Designing a minibinder against a bacterial NUDIX hydrolase

The target, a bacterial NUDIX hydrolase: MAADHDPGALILAAGGIIEKASATGPLVALVFREGHNNQWSLPKGKQDPGETLLETACREVEEETGCRVRLTGFGGVTHYYHGRLPKVVLYWRMALVEDGNFTPSDEVQAVSWLPPAKAAARVAHEDERQLLCKIYKLKAQG

The starting binder: SKKKLKKLKKELRKLLEEAYKSGKSSADELAKIFAKYIRENPKEVFSDPEIASELAQHFAKVLKELQ

Structure prediction before any mutation:
Amino acid sequence: MAADHDPGALILAAGGIIEKASATGPLVALVFREGHNNQWSLPKGKQDPGETLLETACREVEEETGCRVRLTGFGGVTHYYHGRLPKVVLYWRMALVEDGNFTPSDEVQAVSWLPPAKAAARVAHEDERQLLCKIYKLKAQG
Amino acid sequence: SKKKLKKLKKELRKLLEEAYKSGKSSADELAKIFAKYIRENPKEVFSDPEIASELAQHFAKVLKELQ
């Protein structure tokens, strides 16, 4: 039986699609979350008090990847359930400014830079895959 | 601009209130409406990175008010 959904509660979060240039084209950052059933996902998190969601996106991306980034635009929105709660995540596009010193945390244990097609194939959530496919104009091969 | 954002906020509130009155009152149903609004208004929403942030905060406020 599927878990009961709480009709009045919502998780609202923000994250980023970080690009860096490489010899073979752009690479996108994904983070590995052992505590979420060993899943790869886009970096994202919940607001700290007093933040806008855009500020949250920048902070969470830098915290989770160790990188400094520059905002380049809005990327889009995902919507899916996380356990019993619906979750909406806004994603901004960002360019890598400085590759930093990644340190594993309780939330994120690894970072990987992948071509967009490989990143889209690796993310656990279908909405994140579809978002990456739309941004990078990837063909659905399935 | 602030006028564009006010228009978008009013449109979004109207959609959420109309859905609520029609029986689509769960957070999930209202979140689908919000996500659809963002996706269907790319010129306005993607024109300034602050707009999506402001609309999401507005959505959260309206959701809390309706509940």

Every structure and effect described here comes from modelling the complex, not from measurement.

What does p.Lys32Gln + p.Gln67Asn do to the starting binder? The variant is predicted to bind far worse. In helix 2, Gln32 still rests against target His79 but lacks lysine's charge, while the shorter Asn67 at the binder's tip loses target Gly8. Either could be responsible.

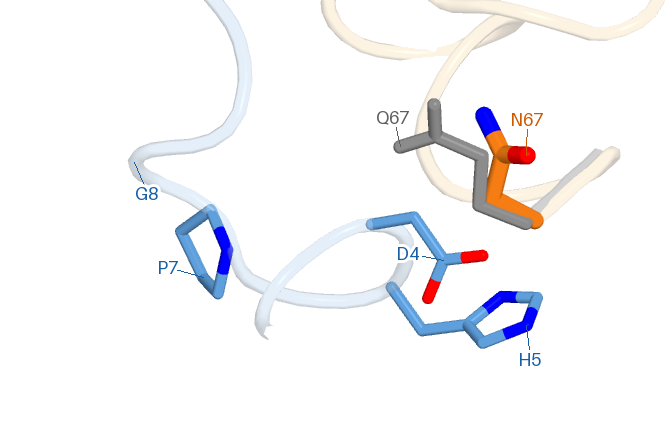
The p.Gln67Asn site near target Pro7 and Gly8, with the old side chain gray, the new one orange and target residues blue. Only one of the repeated predictions is pictured each time, with dashes for its possible hydrogen bonds; the text goes by what most predictions agree on, which may be fewer bonds.

How does p.Ser25Glu + p.Phe46Asp fare? The modelled interaction gets stronger, making this the current lead. Loop position 25 has no steady target contact either way. In helix 3, Phe46 lay against target Phe74 and Gly75, whereas Asp46 only grazes Phe74, so the contacts don't explain the gain.

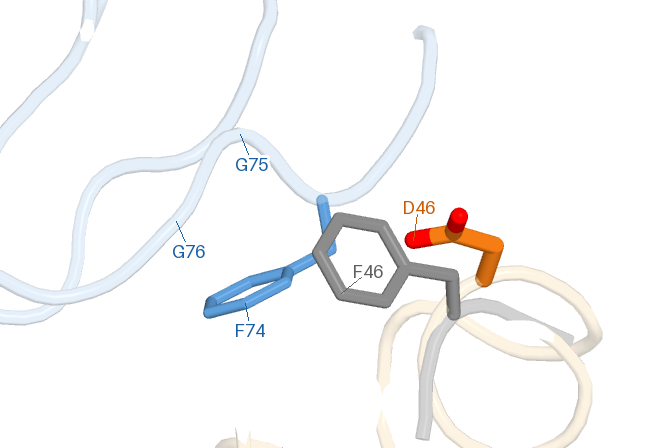
The p.Phe46Asp site beside target Phe74, Gly75 and Gly76.

What about p.Ala35Lys + p.Ser47Ala? It is predicted to bind better, and both mutations are kept. Lys35 in helix 2 retains alanine's contact with target Val77, and its long, positive side chain adds a salt bridge to target Asp127. That is the likely benefit, since position 47 stays off the interface, though binder Asp28 and Arg39 each lose a hydrogen bond.

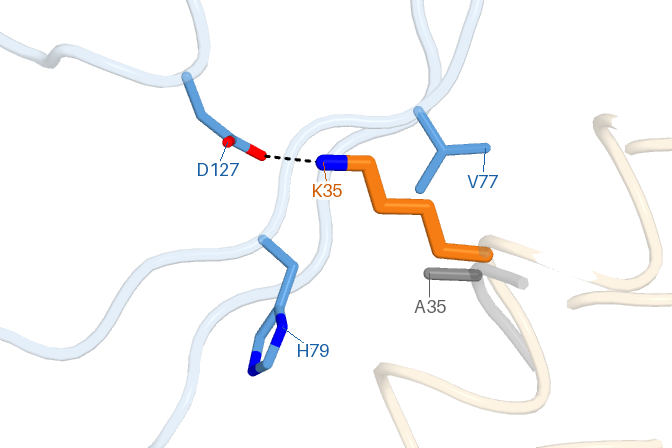
The p.Ala35Lys site with target Val77, His79 and Asp127.

What follows from p.Asp28Ser + p.Pro49Leu? Predicted binding is much weaker. Ser28 still hydrogen-bonds to target His79, but loop residue Leu49 loses proline's contact with target Leu54 and its backbone hydrogen bond to Trp92. The binder shifts, breaking the Lys35 salt bridge. Proline's rigidity may hold this loop in register.

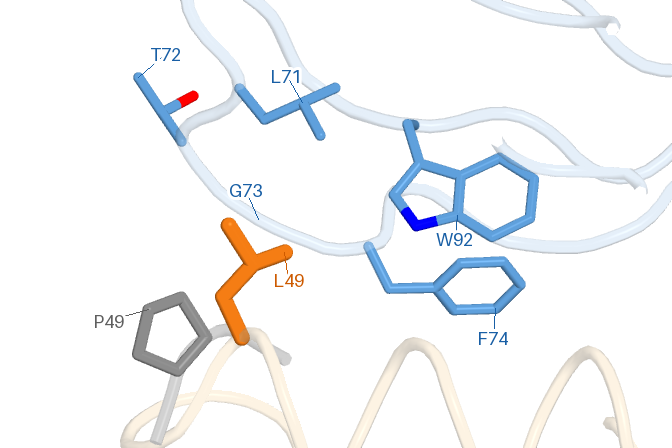
The p.Pro49Leu site near target Leu71, Gly73 and Trp92, with the old binder laid onto the new pose.

How does the model respond to p.Ala31Asn + p.Val45Arg + p.Lys64Gln? The variant is predicted to bind far worse, with no reliable placement on the target. Ala31 in helix 2 sat against target His79 and Val45 in helix 3 against target Phe74, while Lys64 had no steady partner. Larger polar groups may fit those two contacts poorly.

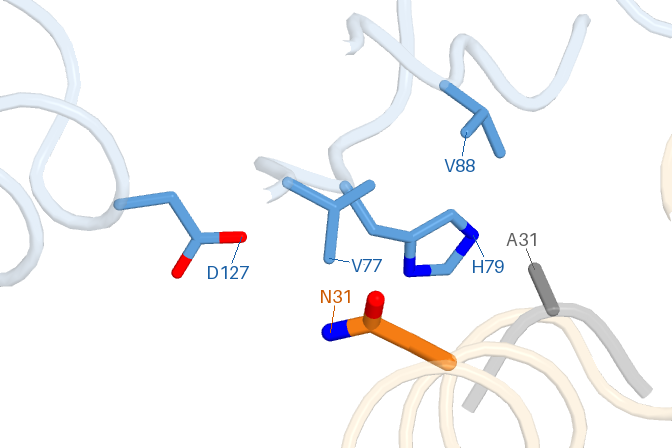
The p.Ala31Asn site with target Val77, His79 and Val88.

What is the effect of p.Lys32Arg + p.Glu50Trp? Predicted binding is about the same, so the current lead stands. Arg32 keeps the positive charge but only brushes target His79. Trp50 in helix 4 meets target Leu54, as glutamate did, and its large ring finds no new partner.

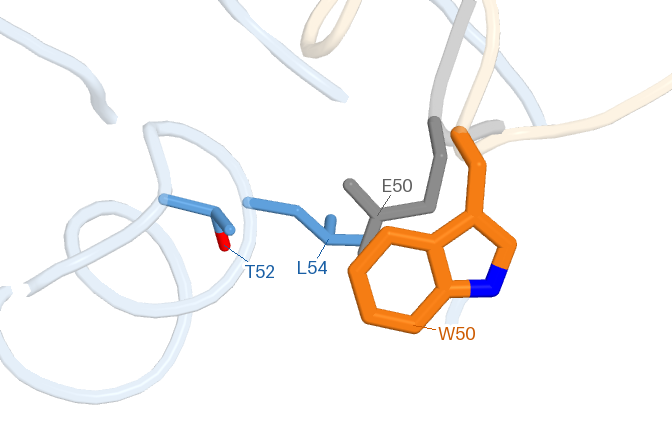
The p.Glu50Trp site beside target Thr52 and Leu54.

And p.Asp28Ser + p.Ser53Ala + p.Leu63Ala? The modelled interaction hardly changes, and none is kept. Ser28 hydrogen-bonds to target His79 and Tyr81. In helix 4, Ala53 trades a hydrogen bond to target Leu53's backbone for nonpolar contact, and Ala63 loses target Leu10. Ser28 being tolerated here suggests that Leu49 caused the earlier drop.

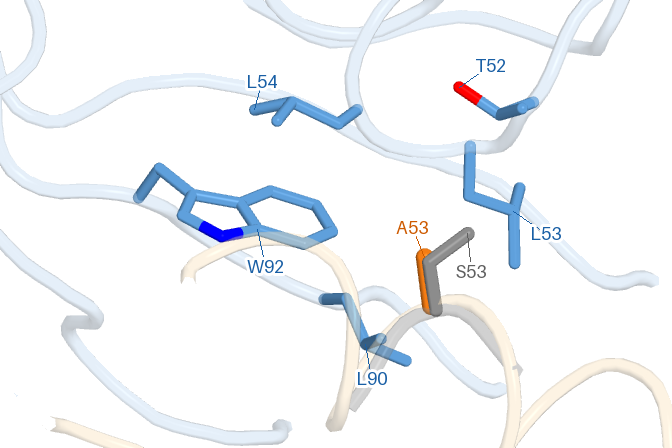
The p.Ser53Ala site with target Leu53, Leu54 and Trp92.

Where does p.Ser53Met + p.Phe59Leu land? It is predicted to bind worse. Met53 touches target Thr52, Leu53, Leu54 and Trp92, but serine's hydrogen bond goes and binder Pro49 leaves target Leu54. Leu59 still meets target Leu10. Methionine may prop helix 4 away from the surface, though losing the aromatic ring at 59 could also matter.

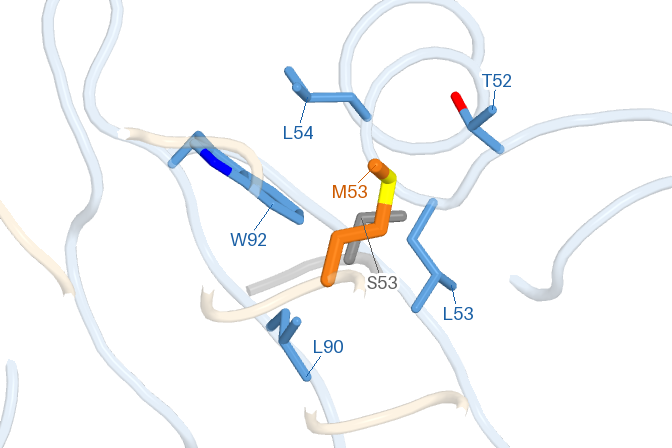
The p.Ser53Met site among target Thr52, Leu53, Leu54 and Trp92.

What happens with p.Lys32Ser + p.Phe34Leu? The modelled interaction gets much weaker. Phe34 in helix 2 covered target Val77, Val88 and Leu90, a hydrophobic patch on the strands, whereas Leu34 just reaches Val88. Ser32 nearly loses target His79. The smaller side chains probably leave this surface underfilled.

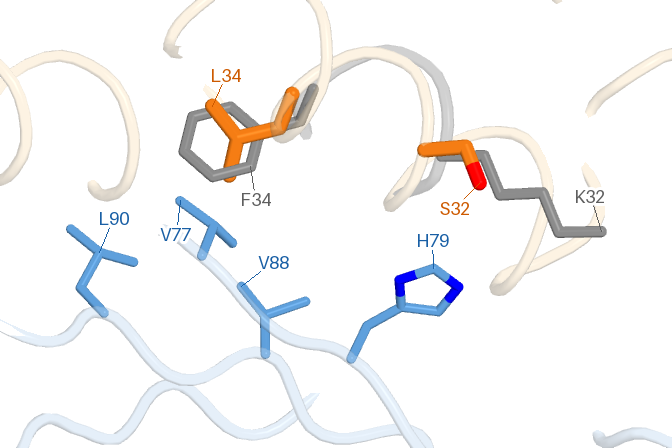
The p.Phe34Leu and p.Lys32Ser sites with target Val77, His79, Val88 and Leu90.

How about p.Phe34Asn + p.Ala56Leu? Predicted binding falls sharply, and the model finds no dependable arrangement. Polar asparagine seems a poor match for the patch Phe34 covered, and leucine may crowd the spot where Ala56 in helix 4 met target Leu90.

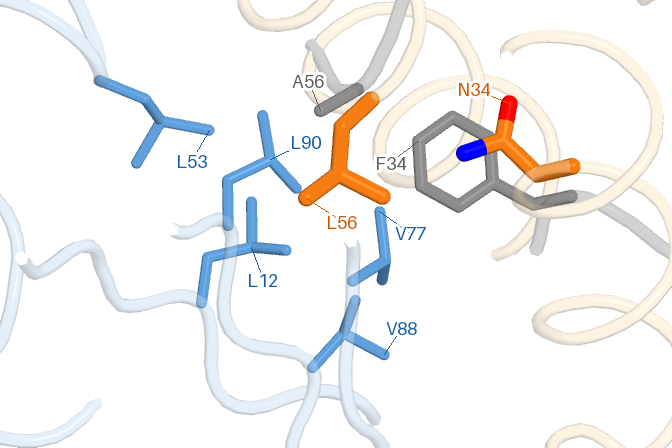
The p.Ala56Leu and p.Phe34Asn sites near target Val77, Val88 and Leu90.

What comes of p.Ala27Glu + p.Ala52Arg + p.Leu63Met? This variant is predicted to bind far worse, and it docks differently. Position 27 moves from near target Ala9 and Pro86 to Phe74, position 52 from target Phe74 to the edge of Asp6, and position 63 from target Leu10 to Val77. A long, charged arginine may not fit where Ala52 in helix 4 sat, but no mutation is isolated.

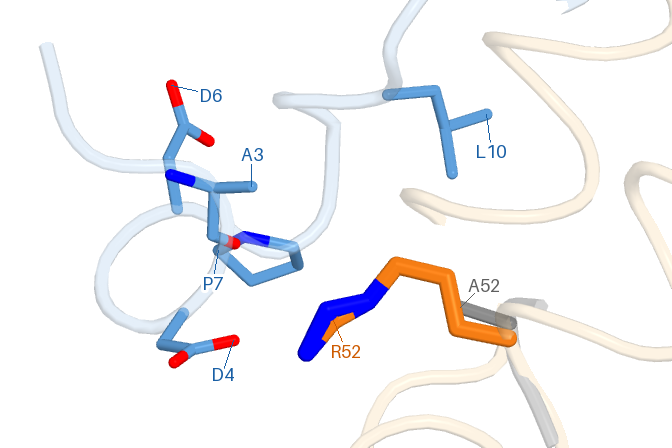
The p.Ala52Arg site near target Asp6 and Pro7, with the old binder laid onto the new pose.

What does p.Ala27Gly + p.Lys35Ala change? The modelled interaction gets weaker. Ala35 keeps target Val77 but cannot form the salt bridge to Asp127, while position 27 stays marginal. This supports a role for Lys35, although glycine could also loosen helix 2.

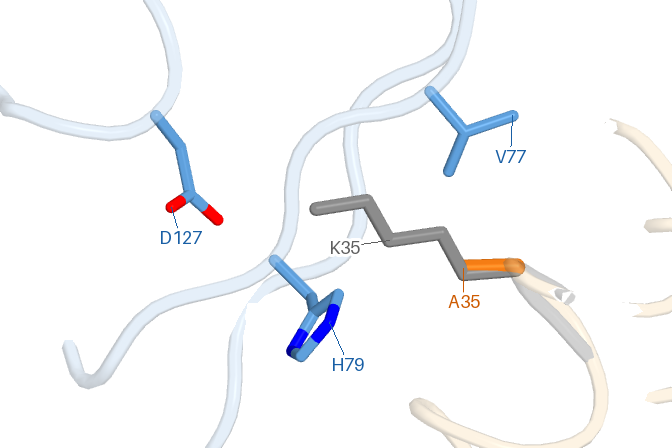
The p.Lys35Ala site with target Val77, His79 and Asp127.

How does p.Asp28Pro + p.Asp46His compare? It is predicted to bind much worse. Pro28 leans on target Tyr81 and Pro86 but cannot make aspartate's hydrogen bond to His79, a plausible cost. His46 regains contact with target Phe74, without rescuing the variant.

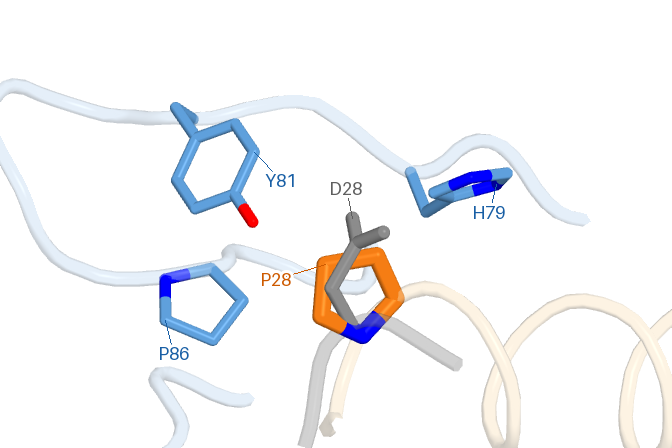
The p.Asp28Pro site with target His79, Tyr81 and Pro86.

What about p.Ser53Gly + p.Ala56Gly + p.Gln57Leu, all in helix 4? The modelled interaction gets stronger, and this becomes the current lead. Gly53 gives up the hydrogen bond to target Leu53 and Gly56 the contact with target Leu90, and both now only skim the surface. Leu57 settles against target Leu53, which glutamine merely brushed. The glycines may let the helix approach and bring the two leucines together, but the three share the credit.

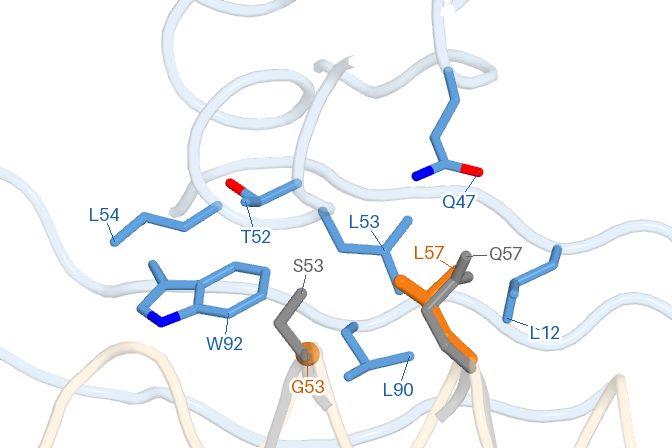
The p.Ser53Gly and p.Gln57Leu sites with target Leu12, Leu53, Leu90 and Trp92.

How does p.Asp28Pro + p.Ala52Val do? Predicted binding is weaker. Val52 keeps target Phe74 and adds Trp92, but binder Ile38 loses target Val77. Pro28 again forfeits the hydrogen bond to target His79, a loss common to both Pro28 variants.

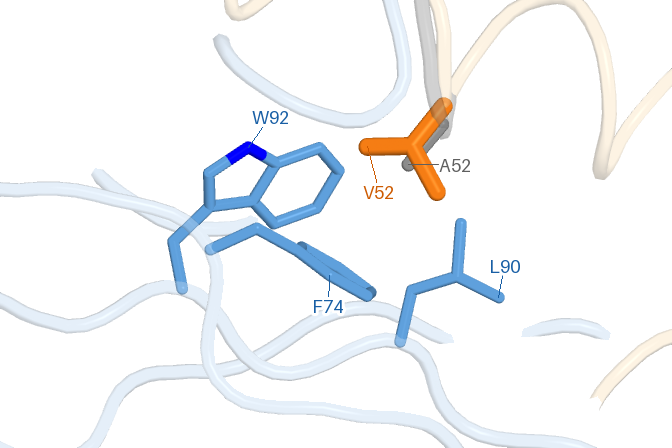
The p.Ala52Val site with target Phe74, Leu90 and Trp92.

What results from p.Asp28Glu + p.Phe34Gln + p.Asp46Asn? It is predicted to bind far worse, with no trustworthy docking. Glu28 lengthens the partner of target His79, and Asn46 removes a peripheral charge. The likeliest cause is polar Gln34 replacing the ring over target Val77, Val88 and Leu90, since every variant lacking Phe34 fares badly.

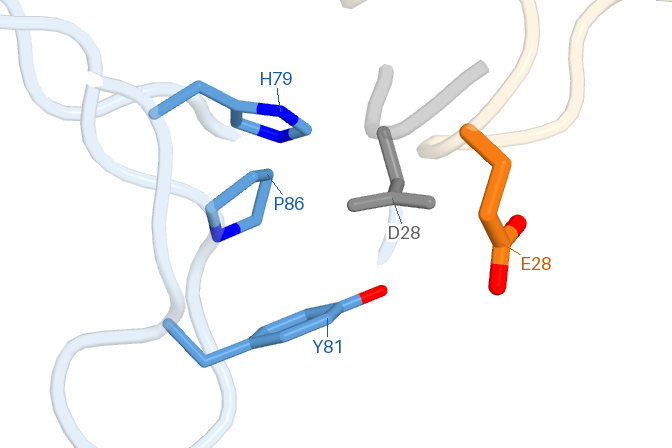
The p.Asp28Glu site near target His79, Tyr81 and Pro86, with the variant laid onto the earlier design's pose.

And p.Lys6Glu + p.Gly53Met? The modelled interaction gets far weaker, and the binder's position becomes uncertain. Lys6 in helix 1 had no steady target contact, whereas Gly53 faced target Leu53, Leu90 and Trp92. Methionine probably needs more room than this spot offers, though the charge reversal could contribute.

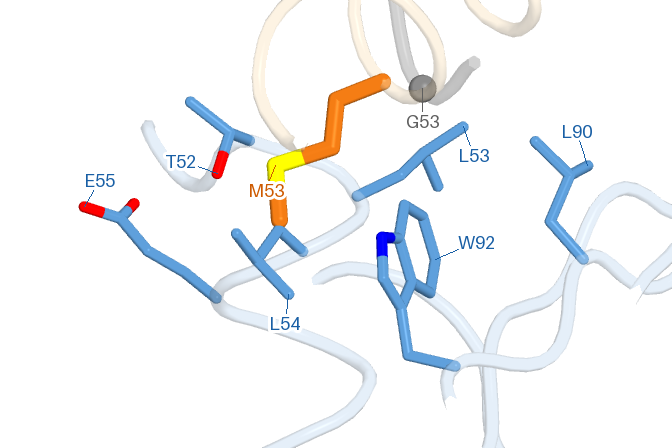
The p.Gly53Met site near target Leu53, Leu90 and Trp92, with the variant laid onto the earlier design's pose.

The best design carries p.Ser25Glu + p.Ala35Lys + p.Phe46Asp + p.Ser47Ala + p.Ser53Gly + p.Ala56Gly + p.Gln57Leu. It is predicted to bind far better than the start, with a confidently modelled interface.

Its sequence: SKKKLKKLKKELRKLLEEAYKSGKESADELAKIFKKYIRENPKEVDADPEIAGELGLHFAKVLKELQ

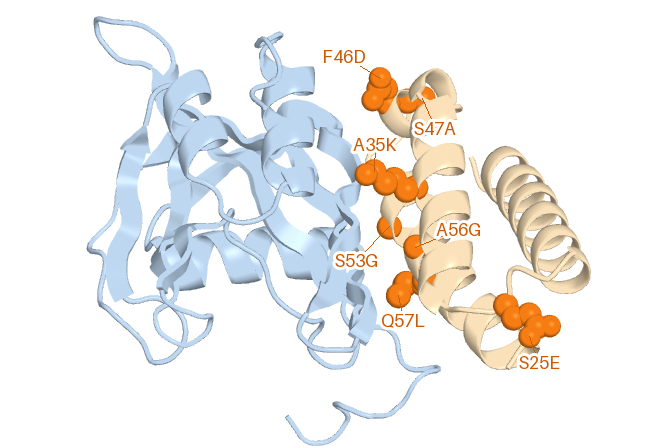
The final complex, with the target pale blue, the binder pale orange and side chains that differ from the start as orange spheres.

The predictions favor a binder that covers this target's hydrophobic strands with helices 2 and 4, though mutations always came in groups, so individual roles are inferred. Binder Phe34 spans target Val77, Val88 and Leu90, while Ile38, Val45 and a small Ala52 gather around target Phe74. Binder Pro49 holds the loop against target Leu54, Leu71 and Trp92. Along helix 4, the model favors very small residues at 53 and 56, with leucine at 57 facing target Leu53.

The favored polar contacts are binder Lys35 reaching target Asp127 and a hydrogen-bonding side chain at 28, aspartate or serine, for target His79. A positive residue at 32 also appears preferable. The predictions argue against smaller or polar residues at 34, proline at 28, leucine at 49, and added bulk at 31, 45, 52, 53 or 56. Touching more of the target does not by itself mean stronger predicted binding.